Engineer: The target is thioredoxin: MPLFQGQPVDVDQAAFDRHIGRGSLPVLVDFWASWCGPCRAMAPAFKAAAADLEPHVRLLKVDTEAEQGIAGRYRIQSIPTLILFKGGREVARQAGAMDRGRLVAWVRQTLASA
The starting design is an 89-residue minibinder: MKRYKVDLTIFFIQNGERKSESSVKYIEVKDGEKLSDHKEKIVLEQMVKILPDFEPDPNLTHEENIDALMKSDPNFNLYRFYMDTEEIK

Co-folded model of the target and the binder:
Amino acid sequence: MPLFQGQPVDVDQAAFDRHIGRGSLPVLVDFWASWCGPCRAMAPAFKAAAADLEPHVRLLKVDTEAEQGIAGRYRIQSIPTLILFKGGREVARQAGAMDRGRLVAWVRQTLASA
Amino acid sequence: MKRYKVDLTIFFIQNGERKSESSVKYIEVKDGEKLSDHKEKIVLEQMVKILPDFEPDPNLTHEENIDALMKSDPNFNLYRFYMDTEEIK
């Protein structure tokens, strides 16, 4: 079974906890909701970023309406919000839609300085 | 039936200027209704206030209308929402 699917993974709470709590790889999480136009507009860029970041970074998507427990845990009140996890801990977050280039650069710069 | 207070701020760029618009809405969600559907409606209504020439298509979902509105004006770039939803007891 491949470790990466070549695209971001939609997760519920159990899958989220497994990805965040296991392995040595950084995890990038896109927090979104169906009512959020910019979240939907960013989705292709986030998917395309998988080609730039995998297999070194795991990309997840969390629907904040379906996963209110996760959203509450990380105090998600602004969307889209991207959170980068390393070693099971949040190391950075960015609010607001980004294009592919800015997104990839932000992740790489954050990981280089962590 | 549950009642909610919804604080919404829409963050956008219009004609190169960074702007925000805030609103407070009070809603009632009946048993069997999804809160997310109410949120979609609120969001679309507030976006139409910002771009009042856009007319939602009743044959499209709220999501589809939001996407259409986003594309309707090249000088309008919505990039972020803040939303706080509090159940009223």
How does it sit?

Analyst: Every structure and binding outcome here is computed, not measured. The binder's third strand forms backbone hydrogen bonds with target Gln77, Ile79 and Ala97. Its first helix meets target Ser34, Trp35 and Glu65, while its second lies against target Gly37, Pro38 and Arg40.

Engineer: Does Glu40Ala impair binding?

Analyst: No, predicted binding improves greatly, and this becomes the template. In the first helix, alanine keeps glutamate's contact with target Trp35 but gives up its hydrogen bond to target Ser34. Binder Glu63 also loses its salt bridge to target Arg40. Those losses don't explain the gain; perhaps burying a charge beside the tryptophan is costly.

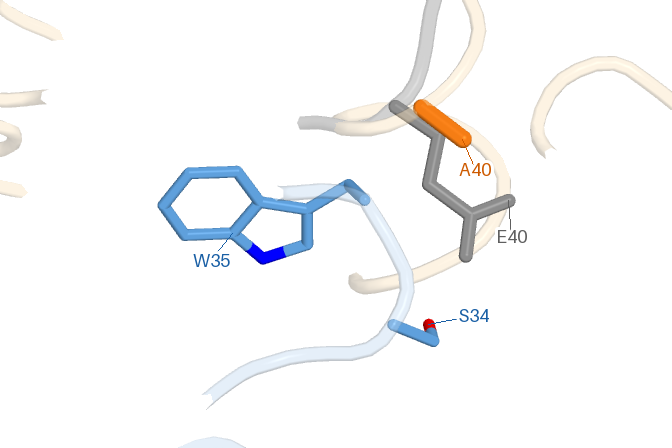
Glu40Ala, with the old side chain gray, the new one orange, and target Ser34 and Trp35 blue. Each close-up shows one of several predicted models, with close polar atoms joined by dashes; the text follows the consensus of the predictions, so the two can differ.

Engineer: Does Met70Thr outperform the template?

Analyst: No, it is predicted to underperform badly. Methionine reaches from the second helix to target Gly37 and Pro38, whereas threonine only grazes the glycine, probably being too short to cover this patch.

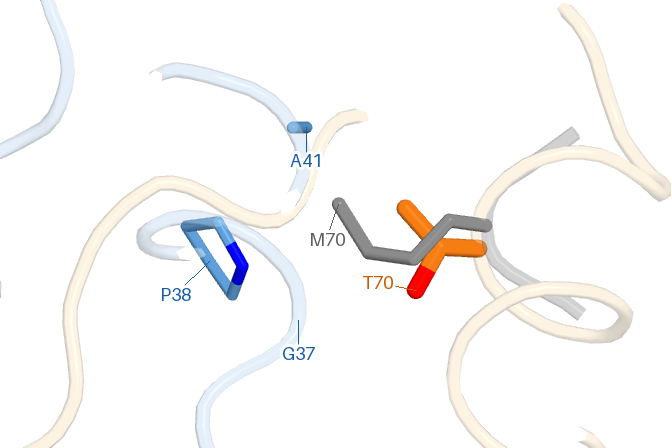
Met70Thr beside target Gly37, Pro38 and Ala41.

Engineer: How would Leu78Val with Arg80Glu alter the interaction?

Analyst: The pair is predicted to strengthen it, and both third-strand changes join the template. Valine rests on target Pro38 as leucine does. Glutamate keeps the hydrogen bond to target Ser78 and contacts with target Ala95 and Gly96, and adds packing against that serine. Binder Asp84 gains a hydrogen bond to target Gln77, while binder Ala40 leaves target Trp35. Neither change can be credited alone.

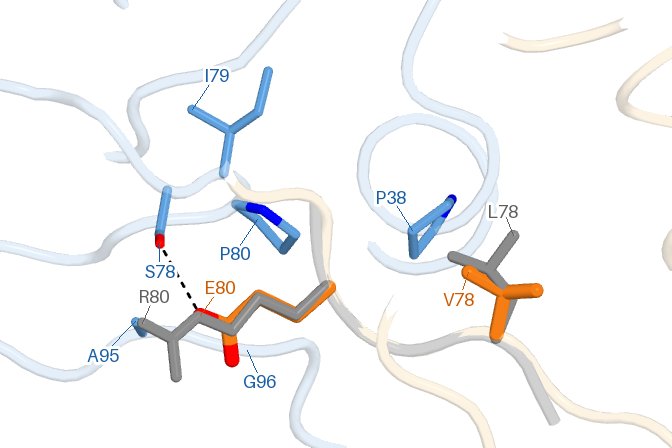
Leu78Val and Arg80Glu near target Pro38, Ser78, Ala95 and Gly96.

Engineer: Is Tyr79Phe worth synthesizing for tighter binding?

Analyst: Probably not; predicted binding looks unchanged, so tyrosine stays. This strand position bonds to target Ala97 through its backbone, which needs no side-chain hydroxyl.

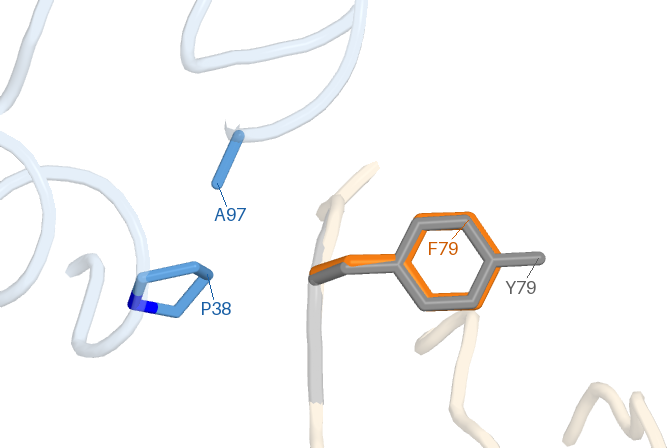
Tyr79Phe with target Pro38 and Ala97.

Engineer: With Lys39Leu and Glu80Gln, does the binder hold on as well?

Analyst: No, its modelled hold is much weaker. In the first helix, leucine loses lysine's salt bridge to target Glu65 and only brushes that residue and target Trp35. Glutamine preserves glutamate's contacts, though binder Asp84 loses its bond to target Gln77. I suspect the missing lysine, but this variant doesn't isolate it.

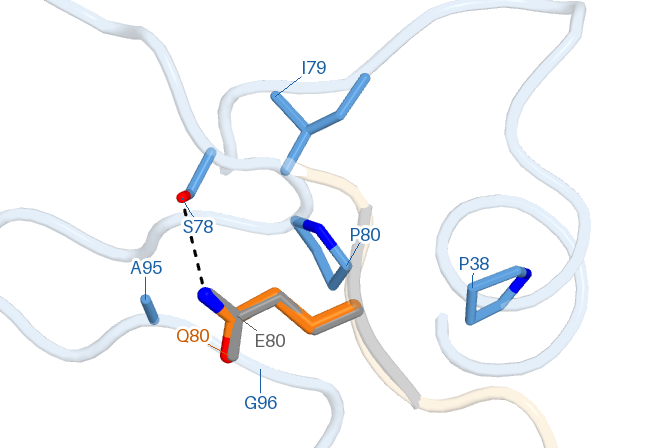
Glu80Gln beside target Ser78, Ala95 and Gly96.

Engineer: Describe the effect of Lys39Leu with Glu80Lys.

Analyst: Predicted affinity falls sharply. Leucine touches target Trp35, but the salt bridge to target Glu65 is again absent, and the new lysine lies against target Ser78 without hydrogen bonding. Binder Ser36 and Asp84 also lose their links to target Glu65 and Gln77, respectively. Either change could contribute.

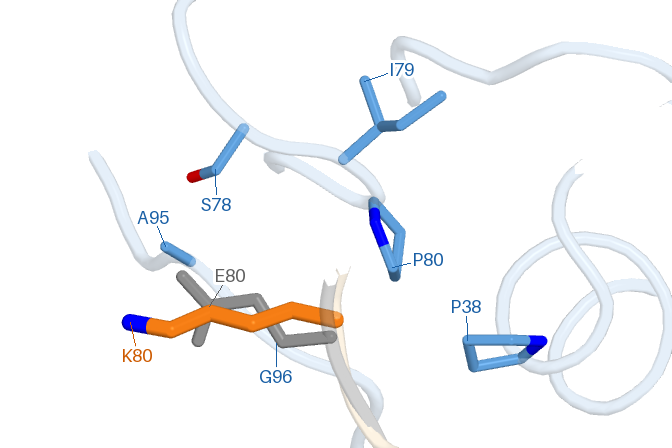
Glu80Lys beside target Ser78, Ala95 and Gly96.

Engineer: Does Glu80Tyr alone impair binding?

Analyst: Yes, predicted binding is severely impaired. Tyrosine still touches target Ser78 and Gly96, but loses the hydrogen bond to that serine and the contact with target Ala95. A bulky ring seems a poor substitute for a flexible hydrogen-bond acceptor here.

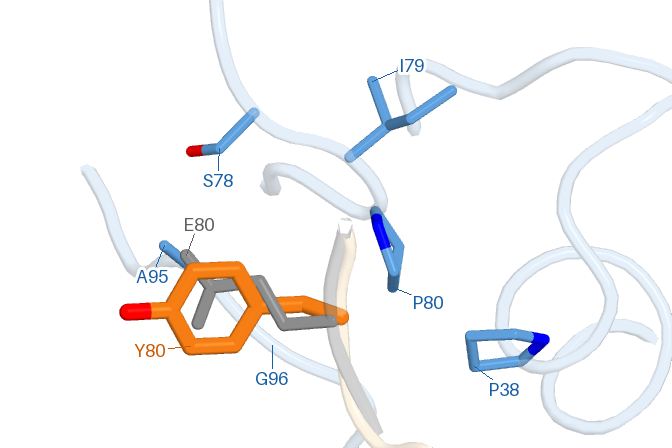
Glu80Tyr near target Ser78, Ala95 and Gly96.

Engineer: Does Val43Met outperform the template?

Analyst: No, it falls far behind in the predictions. Valine in the first helix sits against target Trp35, which methionine hardly touches. The longer chain may not fit the same space.

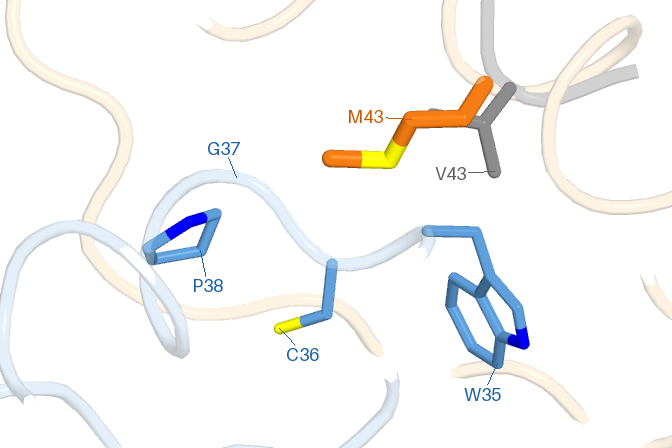
Val43Met alongside target Trp35, Cys36, Gly37 and Pro38.

Engineer: What would Glu80Phe with Phe81Ser do to the interaction?

Analyst: They are expected to weaken it. Binder Phe80 loses the hydrogen bond to target Ser78 and contact with target Ala95. Binder Ser81 keeps the backbone bond to target Ile79 but loses the ring's packing against target Trp35, Cys36 and Pro38. Either loss could matter, despite a new contact between binder Glu63 and target Arg40.

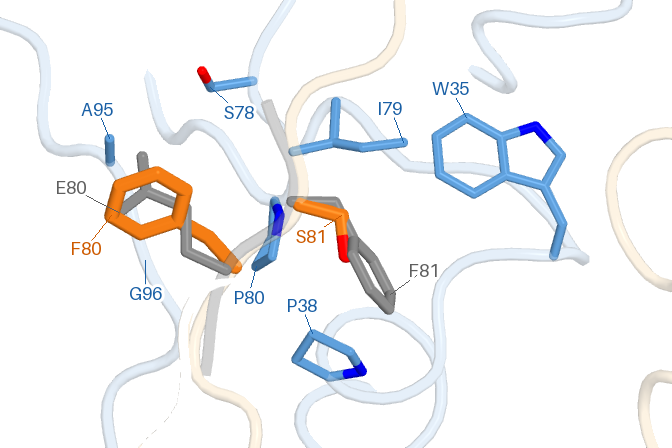
Glu80Phe and Phe81Ser with target Trp35, Pro38, Ser78 and Ile79.

Engineer: Is Val43Trp worth making for tighter binding?

Analyst: No, it is predicted to bind far worse. Tryptophan meets target Gly37 and Pro38 instead of Trp35, and binder Phe81 loses contact with that proline, suggesting crowding. Binder Ala40 and Glu63 gain contacts with target Trp35 and Arg40, respectively, apparently without compensating.

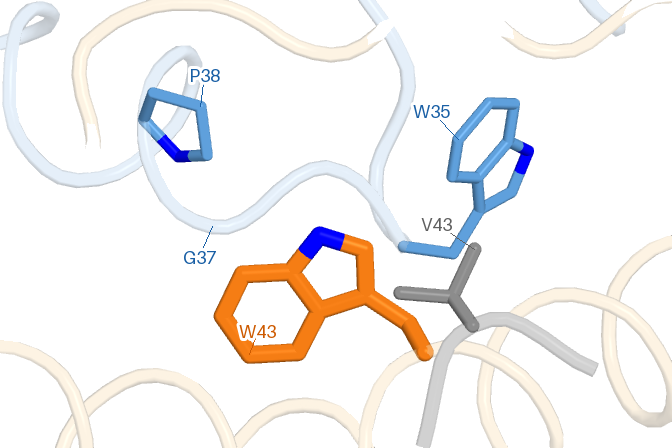
Val43Trp near target Trp35, Gly37 and Pro38.

Engineer: Does the Ser36Thr variant hold on as well as before?

Analyst: Yes, about as well in the predictions, so serine stays. Both small residues touch target Glu65 from the first helix, and the extra methyl seems to add little.

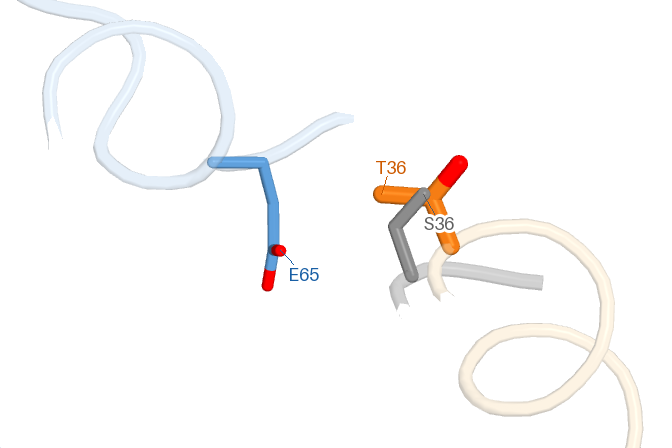
Ser36Thr beside target Glu65.

Engineer: What happens to affinity with Val78Ile?

Analyst: Predicted affinity holds steady, and the template keeps valine. Both branched, nonpolar side chains rest on target Pro38. Binder Ala40 regains contact with target Trp35, without evident benefit.

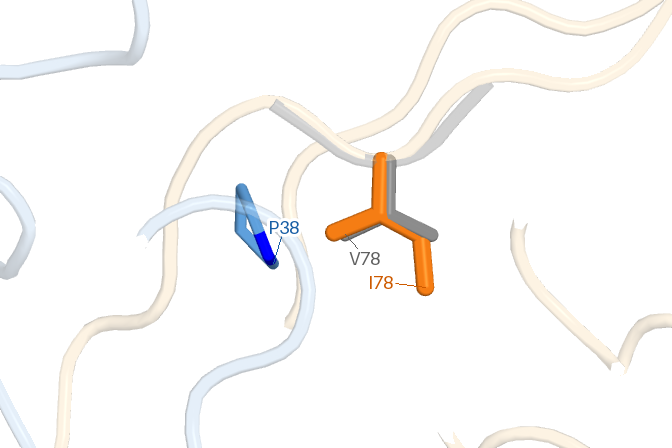
Val78Ile beside target Pro38.

Engineer: Does Tyr79Ala impair binding?

Analyst: Yes, predicted binding is impaired. The backbone bond to target Ala97 survives, so the contacts don't explain it. Alanine generally favors strands less than tyrosine does, which might matter.

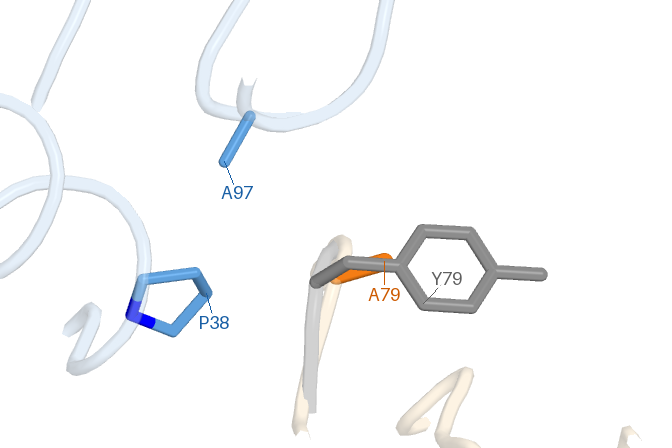
Tyr79Ala with target Pro38 and Ala97.

Engineer: Does Asp67Glu beat the template?

Analyst: No, it is predicted to underperform. Both acids form a salt bridge from the second helix to target Arg40, but only aspartate also packs against it. Length appears to count even when charge is conserved.

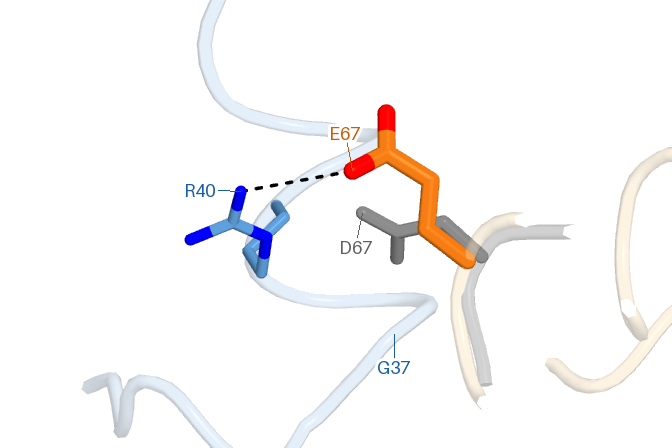
Asp67Glu near target Gly37 and Arg40.

Engineer: How would Lys39Gly affect the interaction?

Analyst: It is predicted to weaken it greatly. Glycine removes the chain that lies against target Trp35 and the charge that pairs with target Glu65, and it may loosen the helix. This variant cannot be placed reliably on the target, so its contacts are unknown.

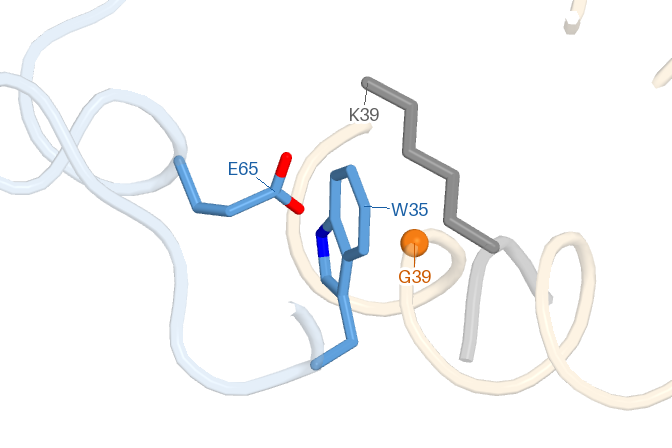
Lys39Gly with target Trp35 and Glu65.

Engineer: Is Phe81Ile worth synthesizing for tighter binding?

Analyst: Yes, likely; predicted binding improves, and it joins the template. Isoleucine keeps the backbone bond to target Ile79 and packing against target Trp35 and Pro38, though not Cys36. Binder Ala40 regains contact with the tryptophan as binder Val43 loses it. A smaller, strand-favoring hydrophobic residue may simply fit better.

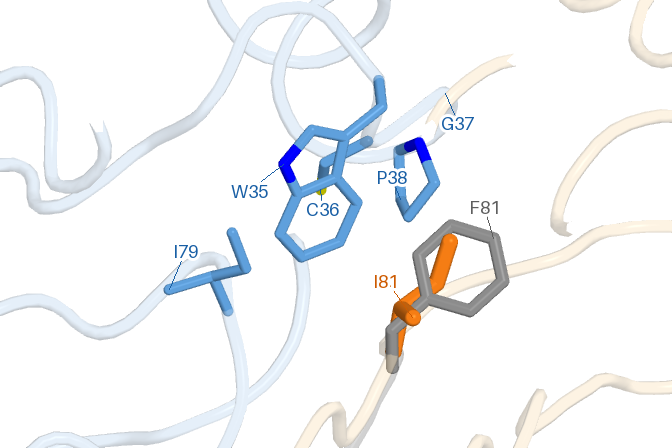
Phe81Ile among target Trp35, Cys36, Pro38 and Ile79.

Engineer: Does the Tyr79Leu variant still hold on as well?

Analyst: Yes, its modelled hold is similar, and tyrosine stays. The backbone bond to target Ala97 persists, and an aromatic ring appears unnecessary here.

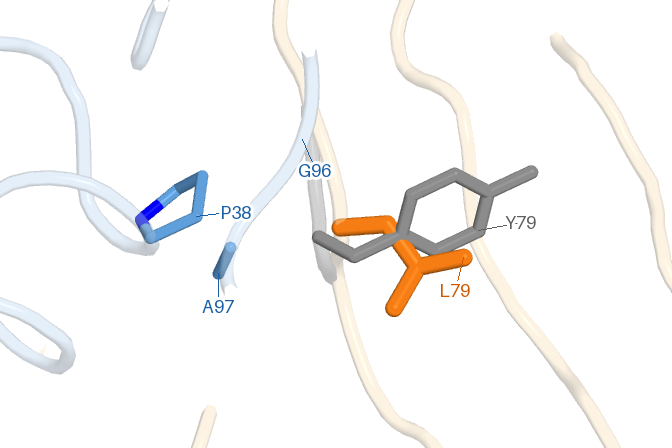
Tyr79Leu near target Pro38, Gly96 and Ala97.

Engineer: Describe the effect of Lys39Asp with Glu63Asn.

Analyst: Predicted affinity drops steeply. Aspartate still touches target Trp35, but puts a negative charge near target Glu65, probably turning attraction into repulsion. In the second helix, asparagine trades contact with target Ser34 for a backbone hydrogen bond with target Arg40. Binder Ser36, Ala40 and Asp67 lose packing contacts, while binder Val43 regains its own. The two changes' effects cannot be separated.

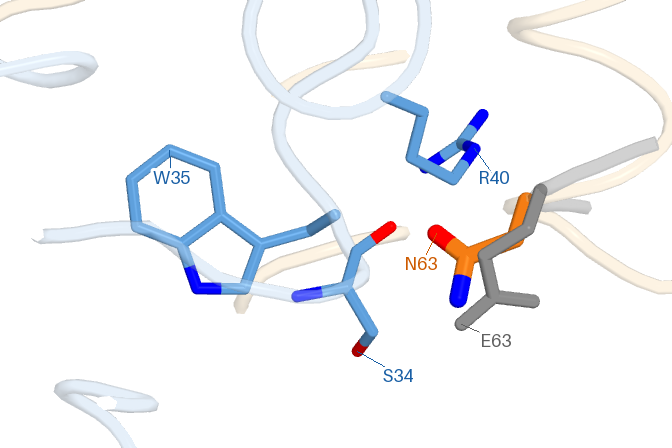
Glu63Asn near target Ser34, Trp35 and Arg40.

Engineer: Which design comes out best overall?

Analyst: The one carrying Glu40Ala, Leu78Val, Arg80Glu and Phe81Ile, which has a confidently modelled interface and far better predicted binding than the start: MKRYKVDLTIFFIQNGERKSESSVKYIEVKDGEKLSDHKAKIVLEQMVKILPDFEPDPNLTHEENIDALMKSDPNFNVYEIYMDTEEIK

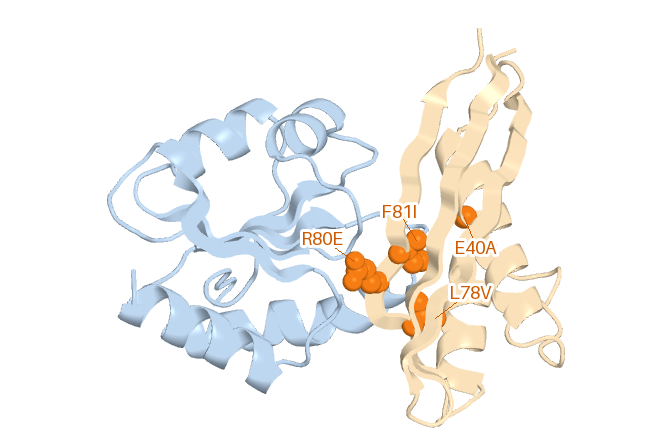
The final complex, with the target pale blue, the binder pale orange, and side chains that differ from the start as orange spheres.

Engineer: What does this target want from a binder?

Analyst: The predictions favor a strand whose backbone pairs with target Ile79 and Ala97, plus well-fitted nonpolar cover for target Trp35, Gly37 and Pro38. On the binder, that means small alanine at 40, long methionine at 70, valine or isoleucine at 78, and isoleucine at 81. Around this patch, they favor binder Lys39 opposite target Glu65, binder Asp67 against target Arg40, and a hydrogen-bond partner such as binder Glu80 for target Ser78. Binder position 36 accepts serine or threonine, and 79 accepts tyrosine, phenylalanine or leucine.

On the binder, the predictions argue against losing the lysine at 39, keeping glutamate at 40, enlarging valine at 43, lengthening the acid at 67, shrinking 70 to threonine or 79 to alanine, and placing an aromatic ring at 80.